Shaping a minibinder against a winged helix regulator

A phenylalanine in a helix near the target's N terminus sits in a cluster of nonpolar binder side chains. The target is a winged helix-turn-helix transcriptional regulator from a Chloroflexota bacterium, and its partner is a 75-residue minibinder. All structures and binding outcomes here are computed, with no experiment behind them.

Target sequence: MPVATPDDIFTAIAHPVRRSLLDTLAAGAQPVNKLARRYHMSRPAISQHLRVLLDAGLVEGHRDGRTNSYVLRPDGLVQVHDWLDKYEELWHERLGRLGRYLDRAATRPKRRK

Starting binder: SKELKEAKEQIEKIAAVVKKKKAATPKEVKEMQDFYSFLLRLLAVVDKSKLSPKTKMKVAKAILFLAVMPFEMNQ

This is the structural model for those sequences.
Amino acid sequence: MPVATPDDIFTAIAHPVRRSLLDTLAAGAQPVNKLARRYHMSRPAISQHLRVLLDAGLVEGHRDGRTNSYVLRPDGLVQVHDWLDKYEELWHERLGRLGRYLDRAATRPKRRK
Amino acid sequence: SKELKEAKEQIEKIAAVVKKKKAATPKEVKEMQDFYSFLLRLLAVVDKSKLSPKTKMKVAKAILFLAVMPFEMNQ
């Protein structure tokens, strides 16, 4: 199975419907027909969103007879970490720059208590 | 865990900076805020999961990276 890149995962979650689907599937497995009703979408339309999430490794599917259900894979993002681990030095430098930028951009006083 | 708390704090910092800065329209700011709010919810799901602490740490770092990507791509 091909490994999803960070860009693939970002694209998958950039769409607000797909983010809402992930929120719903985090609470438990859901059949496609129920998702279609909840989102007021045709079954093919919701299935296309679910395919994108499946291909990104963020959900898994289960077929039970004629019923297709999906659920969130909480470990699906380990692939992103493994990708980042190969480029750790580059990302360490970028995160360091971001941290210094965020500290300068934060204009409010730090807590003194 | 400590790593999940740190990832949460950094994502909150990024969201706060995006809210205050840039020539972004109010709509663009809201869309970014919705995205960061989602990442924080996803992090909470991971924290509550039955994944091992090591796997939770890996996923938390990945979520933080996904928060950084749009910020770095706009430099």
């Amino acid at each position: 199975m091909p490994v999803a890149t960070p860009d693939d995962i970002f694209t998958a979650i950039a769409h607000p419907v797909r983010r809402s689907l992930l929120d719903t599937l985090a609470a438990g497995a859901q059949p496609v027909n129920k998702l279609a009703r909840r989102y007021h979408m045709s079954r093919p339309a919701i299935s296309q969103h679910l395919r994108v999430l499946l291909d990104a490794g963020l959900v898994e599917g289960h077929r039970d007879g004629r019923t297709n259900s999906y659920v969130l894979r909480p470990d699906g993002l380990v692939q992103v970490h493994d990708w980042l681990d190969k480029y750790e030095e580059l990302w360490h430098e970028r995160l360091g720059r971001l941290g210094r930028y965020l500290d300068r951009a934060a204009t409010r006083p730090k807590r003194r208590k | 865990s400590k790593e999940l708390k740190e990832a949460k704090e950094q994502i909150e910092k990024i969201a706060a900076v995006v809210k205050k800065k840039k020539a972004a329209t109010p709509k663009e700011v809201k869309e970014m805020q919705d995205f960061y709010s989602f990442l924080l919810r996803l992090l909470a799901v991971v924290d509550k999961s039955k994944l091992s602490p090591k796997t939770k740490m890996k996923v938390a770092k990945a979520i933080l990276f996904l928060a950084v990507m749009p910020f770095e791509m706009n430099q």

That phenylalanine is target F10. The binder's second and third helices meet around it, while its first helix lies against target L98 and L102. Every edit is made in the binder, and each design is built on and compared with the best design so far.

The first design changes R to Q at position 41 and L to A at position 66. R41 forms a salt bridge with target D23, and L66 rests against target I9, F10 and L77. The predicted change in binding is a large decrease. Q41 only grazes D23, and A66 keeps just F10. Either loss could be responsible.

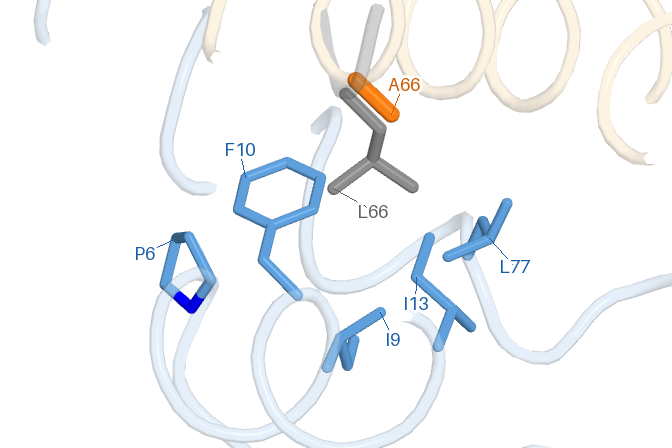
L to A at position 66, old side chain gray and new orange, with target residues including I9, F10 and L77 in blue. In every panel, a dashed line is a polar contact in that particular model; a bond that most other predictions lack is treated as absent in the text.

Next come K to E at position 13 and V to L at position 17. K13 brushes target L102 and D103, while V17 leans on L102. The binder's predicted hold is about the same. E13 grazes target R108 and L17 has no lasting contact. The starting design stays.

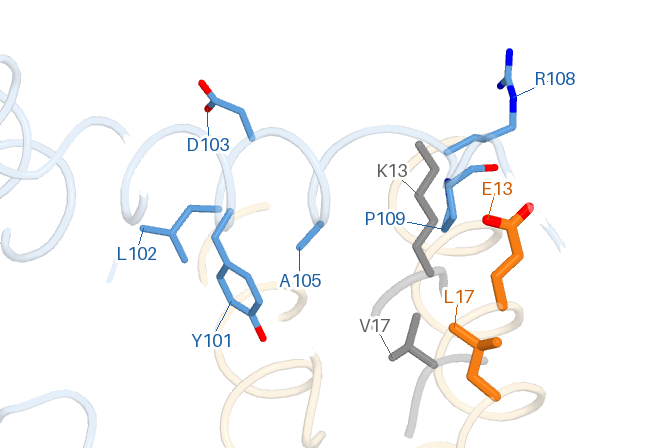
K to E at position 13 and V to L at position 17, near target L102, D103 and R108.

Another design changes I to M at position 14 and V to M at position 59. I14 touches target L98 and L102, and V59 touches target L77. Binding after these edits is predicted to improve, and both are carried forward. M14 keeps only L102, but M59 spans target P74, L77 and V78. Its longer reach may explain the gain, though neither edit is tested alone.

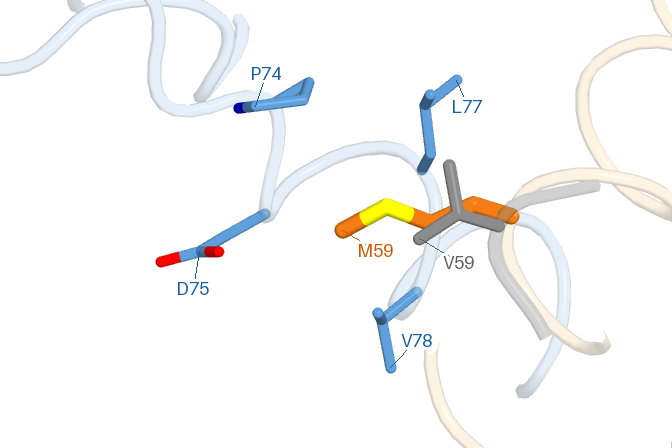
V to M at position 59, with target P74, L77 and V78.

In the first helix, the edits are Q to E at position 10, V to L at position 17 and K to A at position 20. Q10 skims target G99 and L102, V17 meets target A105, and K20 skims target A105 and R111. Computed binding decreases. L17 adds L102, but A20 loses touch and E10 sits near target D103, where like charges may repel.

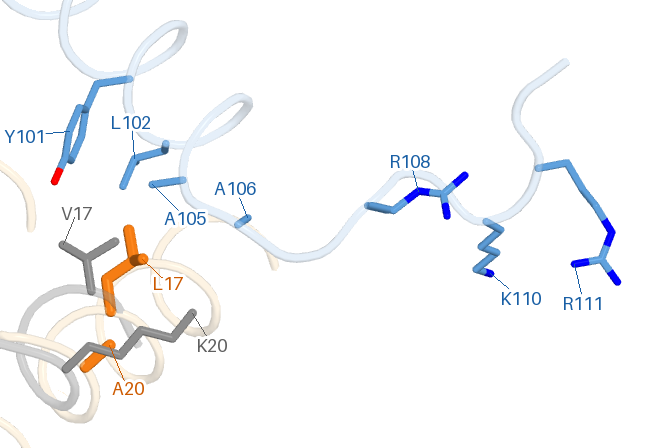
V to L at position 17 and K to A at position 20, near target L102, A105 and R111.

The following design changes K to V at position 13 and A to I at position 62. K13 now touches target L102 and pairs with D103, while A62 faces target L77 and V80. The modelled hold is much weaker. V13 loses the salt bridge, I62 meets target L77, H81 and L84, and binder K58 loses its bridge to target D82. The branched isoleucine may crowd closely fitted helices.

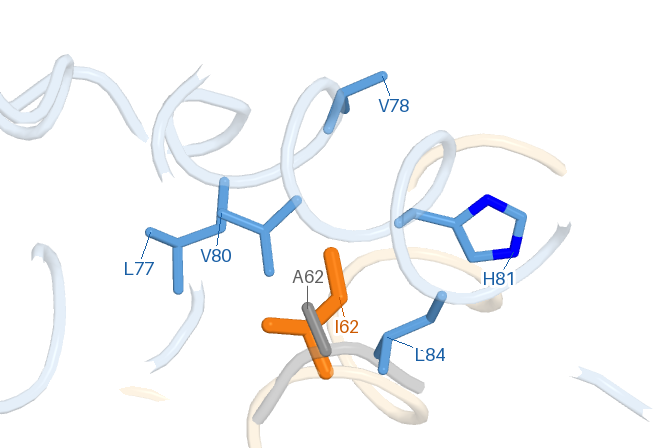
A to I at position 62, among target L77, V80, H81 and L84.

K to V at position 13 is then combined with K to D at position 61 and F to L at position 65. K13 bridges to target D103, K61 lies on target H81, and F65 nestles among target P6, W83, L84 and W91. Predicted binding is sharply reduced. V13 shifts to target T107, D61 hydrogen-bonds to H81, and L65 retains the ring's neighbours. Leucine may fill this aromatic pocket less well, though the altered charges could also matter.

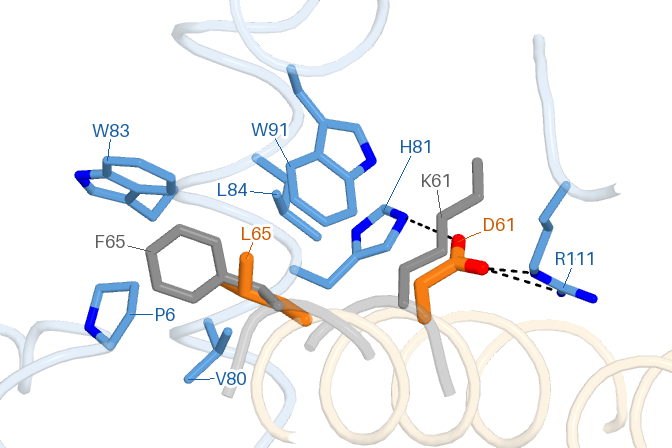
F to L at position 65 and K to D at position 61, with target H81, W83, L84 and W91.

Consider F to H at position 38, M to Y at position 69 and F to S at position 71. F38 covers target I13, R19 and L22, M69 touches target F10, and F71 covers target L98, Y101 and L102. The prediction is a large decrease in binding. H38 and Y69 hydrogen-bond to target D23 and D7 respectively, but H38 leaves I13 and S71 has no stable partner. The new bonds apparently cannot repay the lost nonpolar burial.

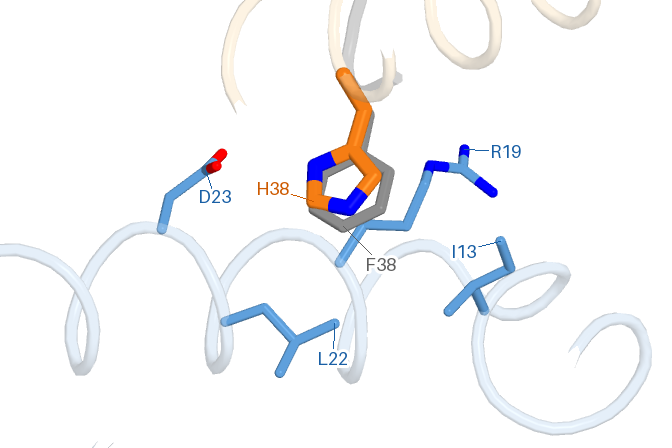
F to H at position 38, with target I13, R19, L22 and D23.

The next edits are F to Y at position 35, K to Q at position 61 and A to G at position 62. F35 contacts target F10, I13 and R19, K61 target H81, and A62 target L77 and V80. The computed hold is essentially unchanged, and the edits are not kept. Y35 and Q61 preserve their predecessors' contacts, which may explain the tolerance, while G62 touches only lightly.

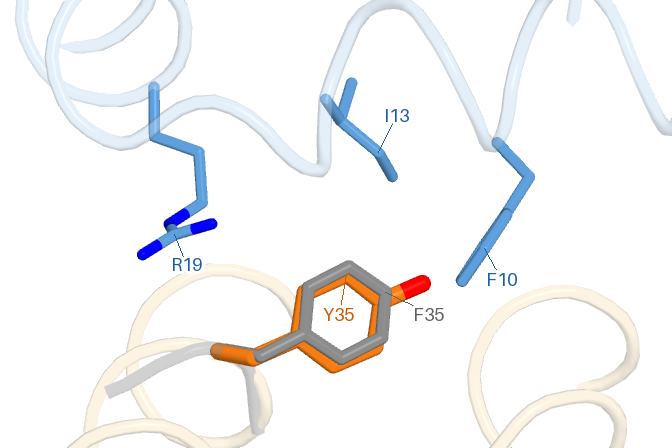
F to Y at position 35, with target F10, I13 and R19.

F to S at position 35 and F to M at position 65 replace the rings beside target F10 and W91, respectively. Binding is predicted to fall steeply. The binder cannot be placed reliably, so no contacts explain the result, though both edits remove aromatic surface.

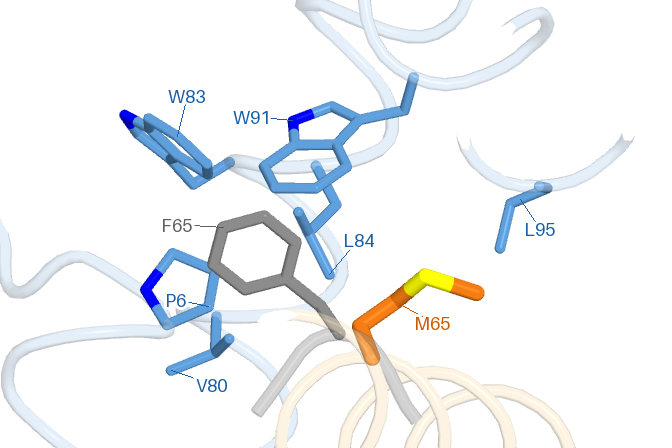
F to M at position 65, with target P6, W83, L84 and W91.

In the third helix, the edits are K to H at position 58, A to Y at position 62 and F to I at position 65. K58 touches target H81 and pairs with D82, A62 faces target L77 and V80, and F65 lies among target P6, W83, L84 and W91. Modelled binding decreases greatly. H58 trades the salt bridge for a hydrogen bond to H81, Y62 spreads to target P6, I9 and L84, and I65 keeps only W91. The tyrosine may intrude on the pocket without replacing the lost ring.

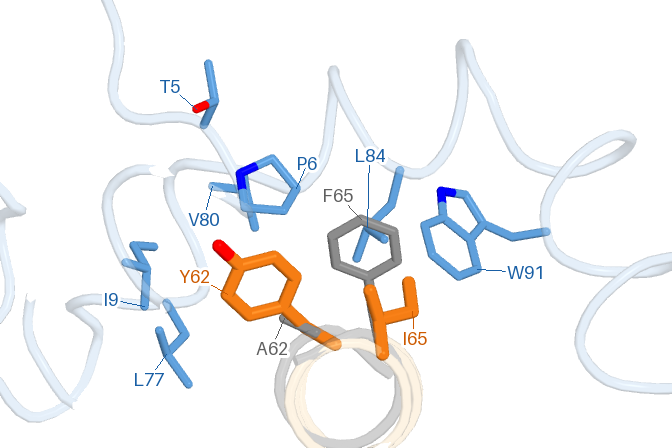
A to Y at position 62 and F to I at position 65, with target P6, L77, L84 and W91.

Another design changes K to R at position 13, R to Q at position 41 and M to L at position 69. K13 and R41 pair with target D103 and D23, and M69 touches target F10. The predicted hold is far weaker. No trustworthy arrangement emerges, so contacts offer no explanation. Losing the charge opposite D23 is one possible cause.

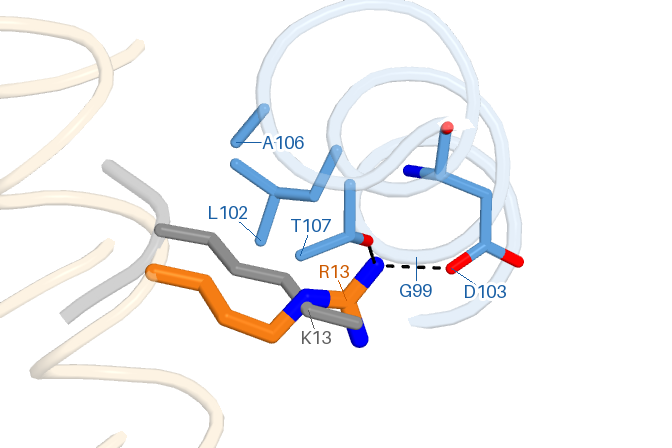
K to R at position 13, with target L102, D103 and A106.

Now take Q to F at position 10, Y to F at position 36 and P to Y at position 70. Q10 skims target G99 and L102, Y36 has no lasting contact, and P70 rests on target F10. Predicted binding improves, and all three edits are carried forward. Binder F10 covers target L95, L98, G99 and L102, while F36 stays free and Y70 keeps the proline's partner. The ring at position 10 plausibly uses the room that glycine leaves among the leucines, but its share of the gain is not isolated.

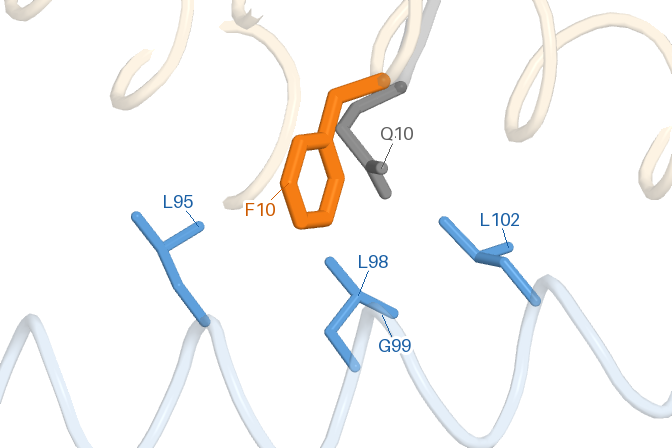
Q to F at position 10, with target L95, L98, G99 and L102.

The next design changes F to L at position 10, L to Q at position 39 and L to M at position 64. Binder F10 covers the patch around target G99, L39 grazes target I13, and L64 touches target L95. The computed change in binding is a decrease. L10 keeps only target L102, while Q39 and M64 merely brush I13 and L95. Thinner coverage of the leucine patch is a likely reason.

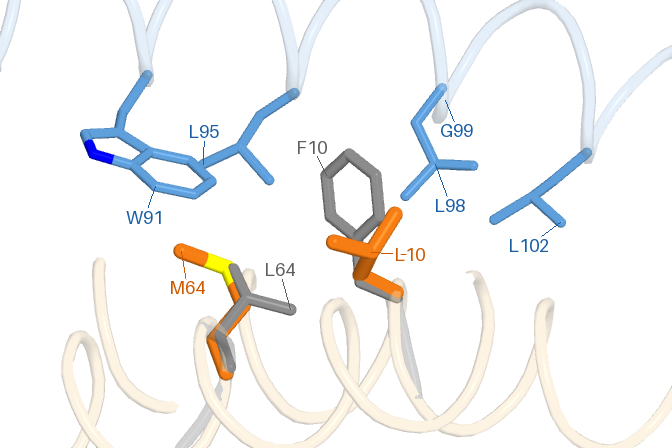
F to L at position 10 and L to M at position 64, with target L95, L98 and L102.

Then come K to V at position 20, F to Q at position 38 and M to N at position 57. K20 hydrogen-bonds to the backbone of target A105 and touches K110, F38 covers target I13, R19 and L22, and M57 grazes target H81. The modelled hold is much weaker. V20 and N57 have no stable partners, and Q38 leaves I13. Both the lost hydrogen bond and a polar amide on a largely nonpolar patch may contribute.

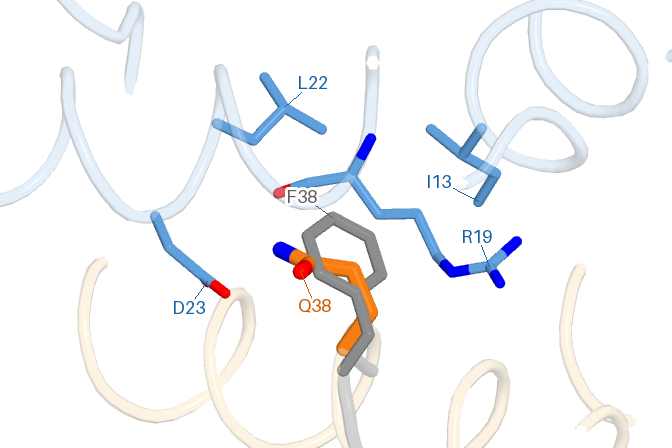
F to Q at position 38, with target I13, R19 and L22.

Consider F to R at position 10, V to T at position 17 and F to W at position 38. Binder F10 lies on the leucine patch, V17 on target L102 and A105, and F38 on target I13, R19 and L22. Predicted binding is greatly reduced. R10 makes only a hydrogen bond to the backbone of target L95, and T17 loosens. W38 keeps the old contacts and hydrogen-bonds to target D23, but binder V45 leaves target A26. Lost packing in the first helix or the bulk of tryptophan could be responsible.

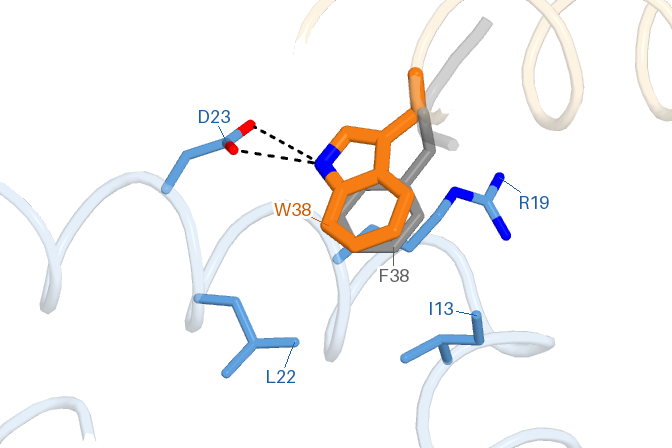
F to W at position 38, with target I13, R19, L22 and D23.

Another design changes F to Q at position 38, R to Q at position 41 and L to Y at position 66. F38 covers target I13, R19 and L22, R41 pairs with target D23, and L66 touches target I9 and F10. Computed binding shows a large decrease. Q38 shifts to target I13 and A14, and Q41 exchanges the salt bridge for a hydrogen bond to R19. Y66 leaves target F10 and hydrogen-bonds to the backbone of target A4. Together these edits seem to unseat the core of the interface.

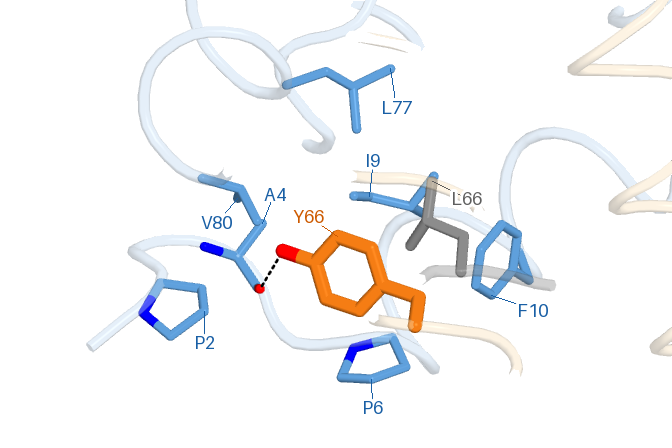
L to Y at position 66, with target A4, P6, I9, F10 and L77.

The best design overall carries F10, M14, F36, M59 and Y70. It is predicted to bind far better than the start, with a confidently modelled interface.

Final binder: SKELKEAKEFIEKMAAVVKKKKAATPKEVKEMQDFFSFLLRLLAVVDKSKLSPKTKMKMAKAILFLAVMYFEMNQ

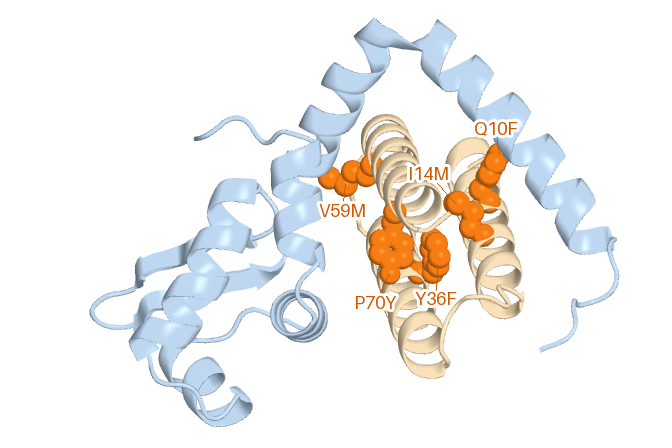
The whole final complex, target pale blue and binder pale orange, with side chains that differ from the start as orange spheres.

The predictions favor a broad nonpolar interface with salt bridges at its edges. At the core they favor phenylalanine or tyrosine at binder position 35 and leucine at 66 against target F10, phenylalanine at 38 over target I13 and L22, and phenylalanine at 65 beside target W83 and W91. Phenylalanines at 10 and 71 suit the patch around target L98 and L102, and methionine at 59 suits target P74, L77 and V78. Binder K13, R41, K58 and E72 complement target D103, D23, D82 and R94. Although no edit is tested alone, the predictions argue against bulk at 62, charge at 10, loss of the salt bridges, and trading buried nonpolar side chains for hydrogen bonds.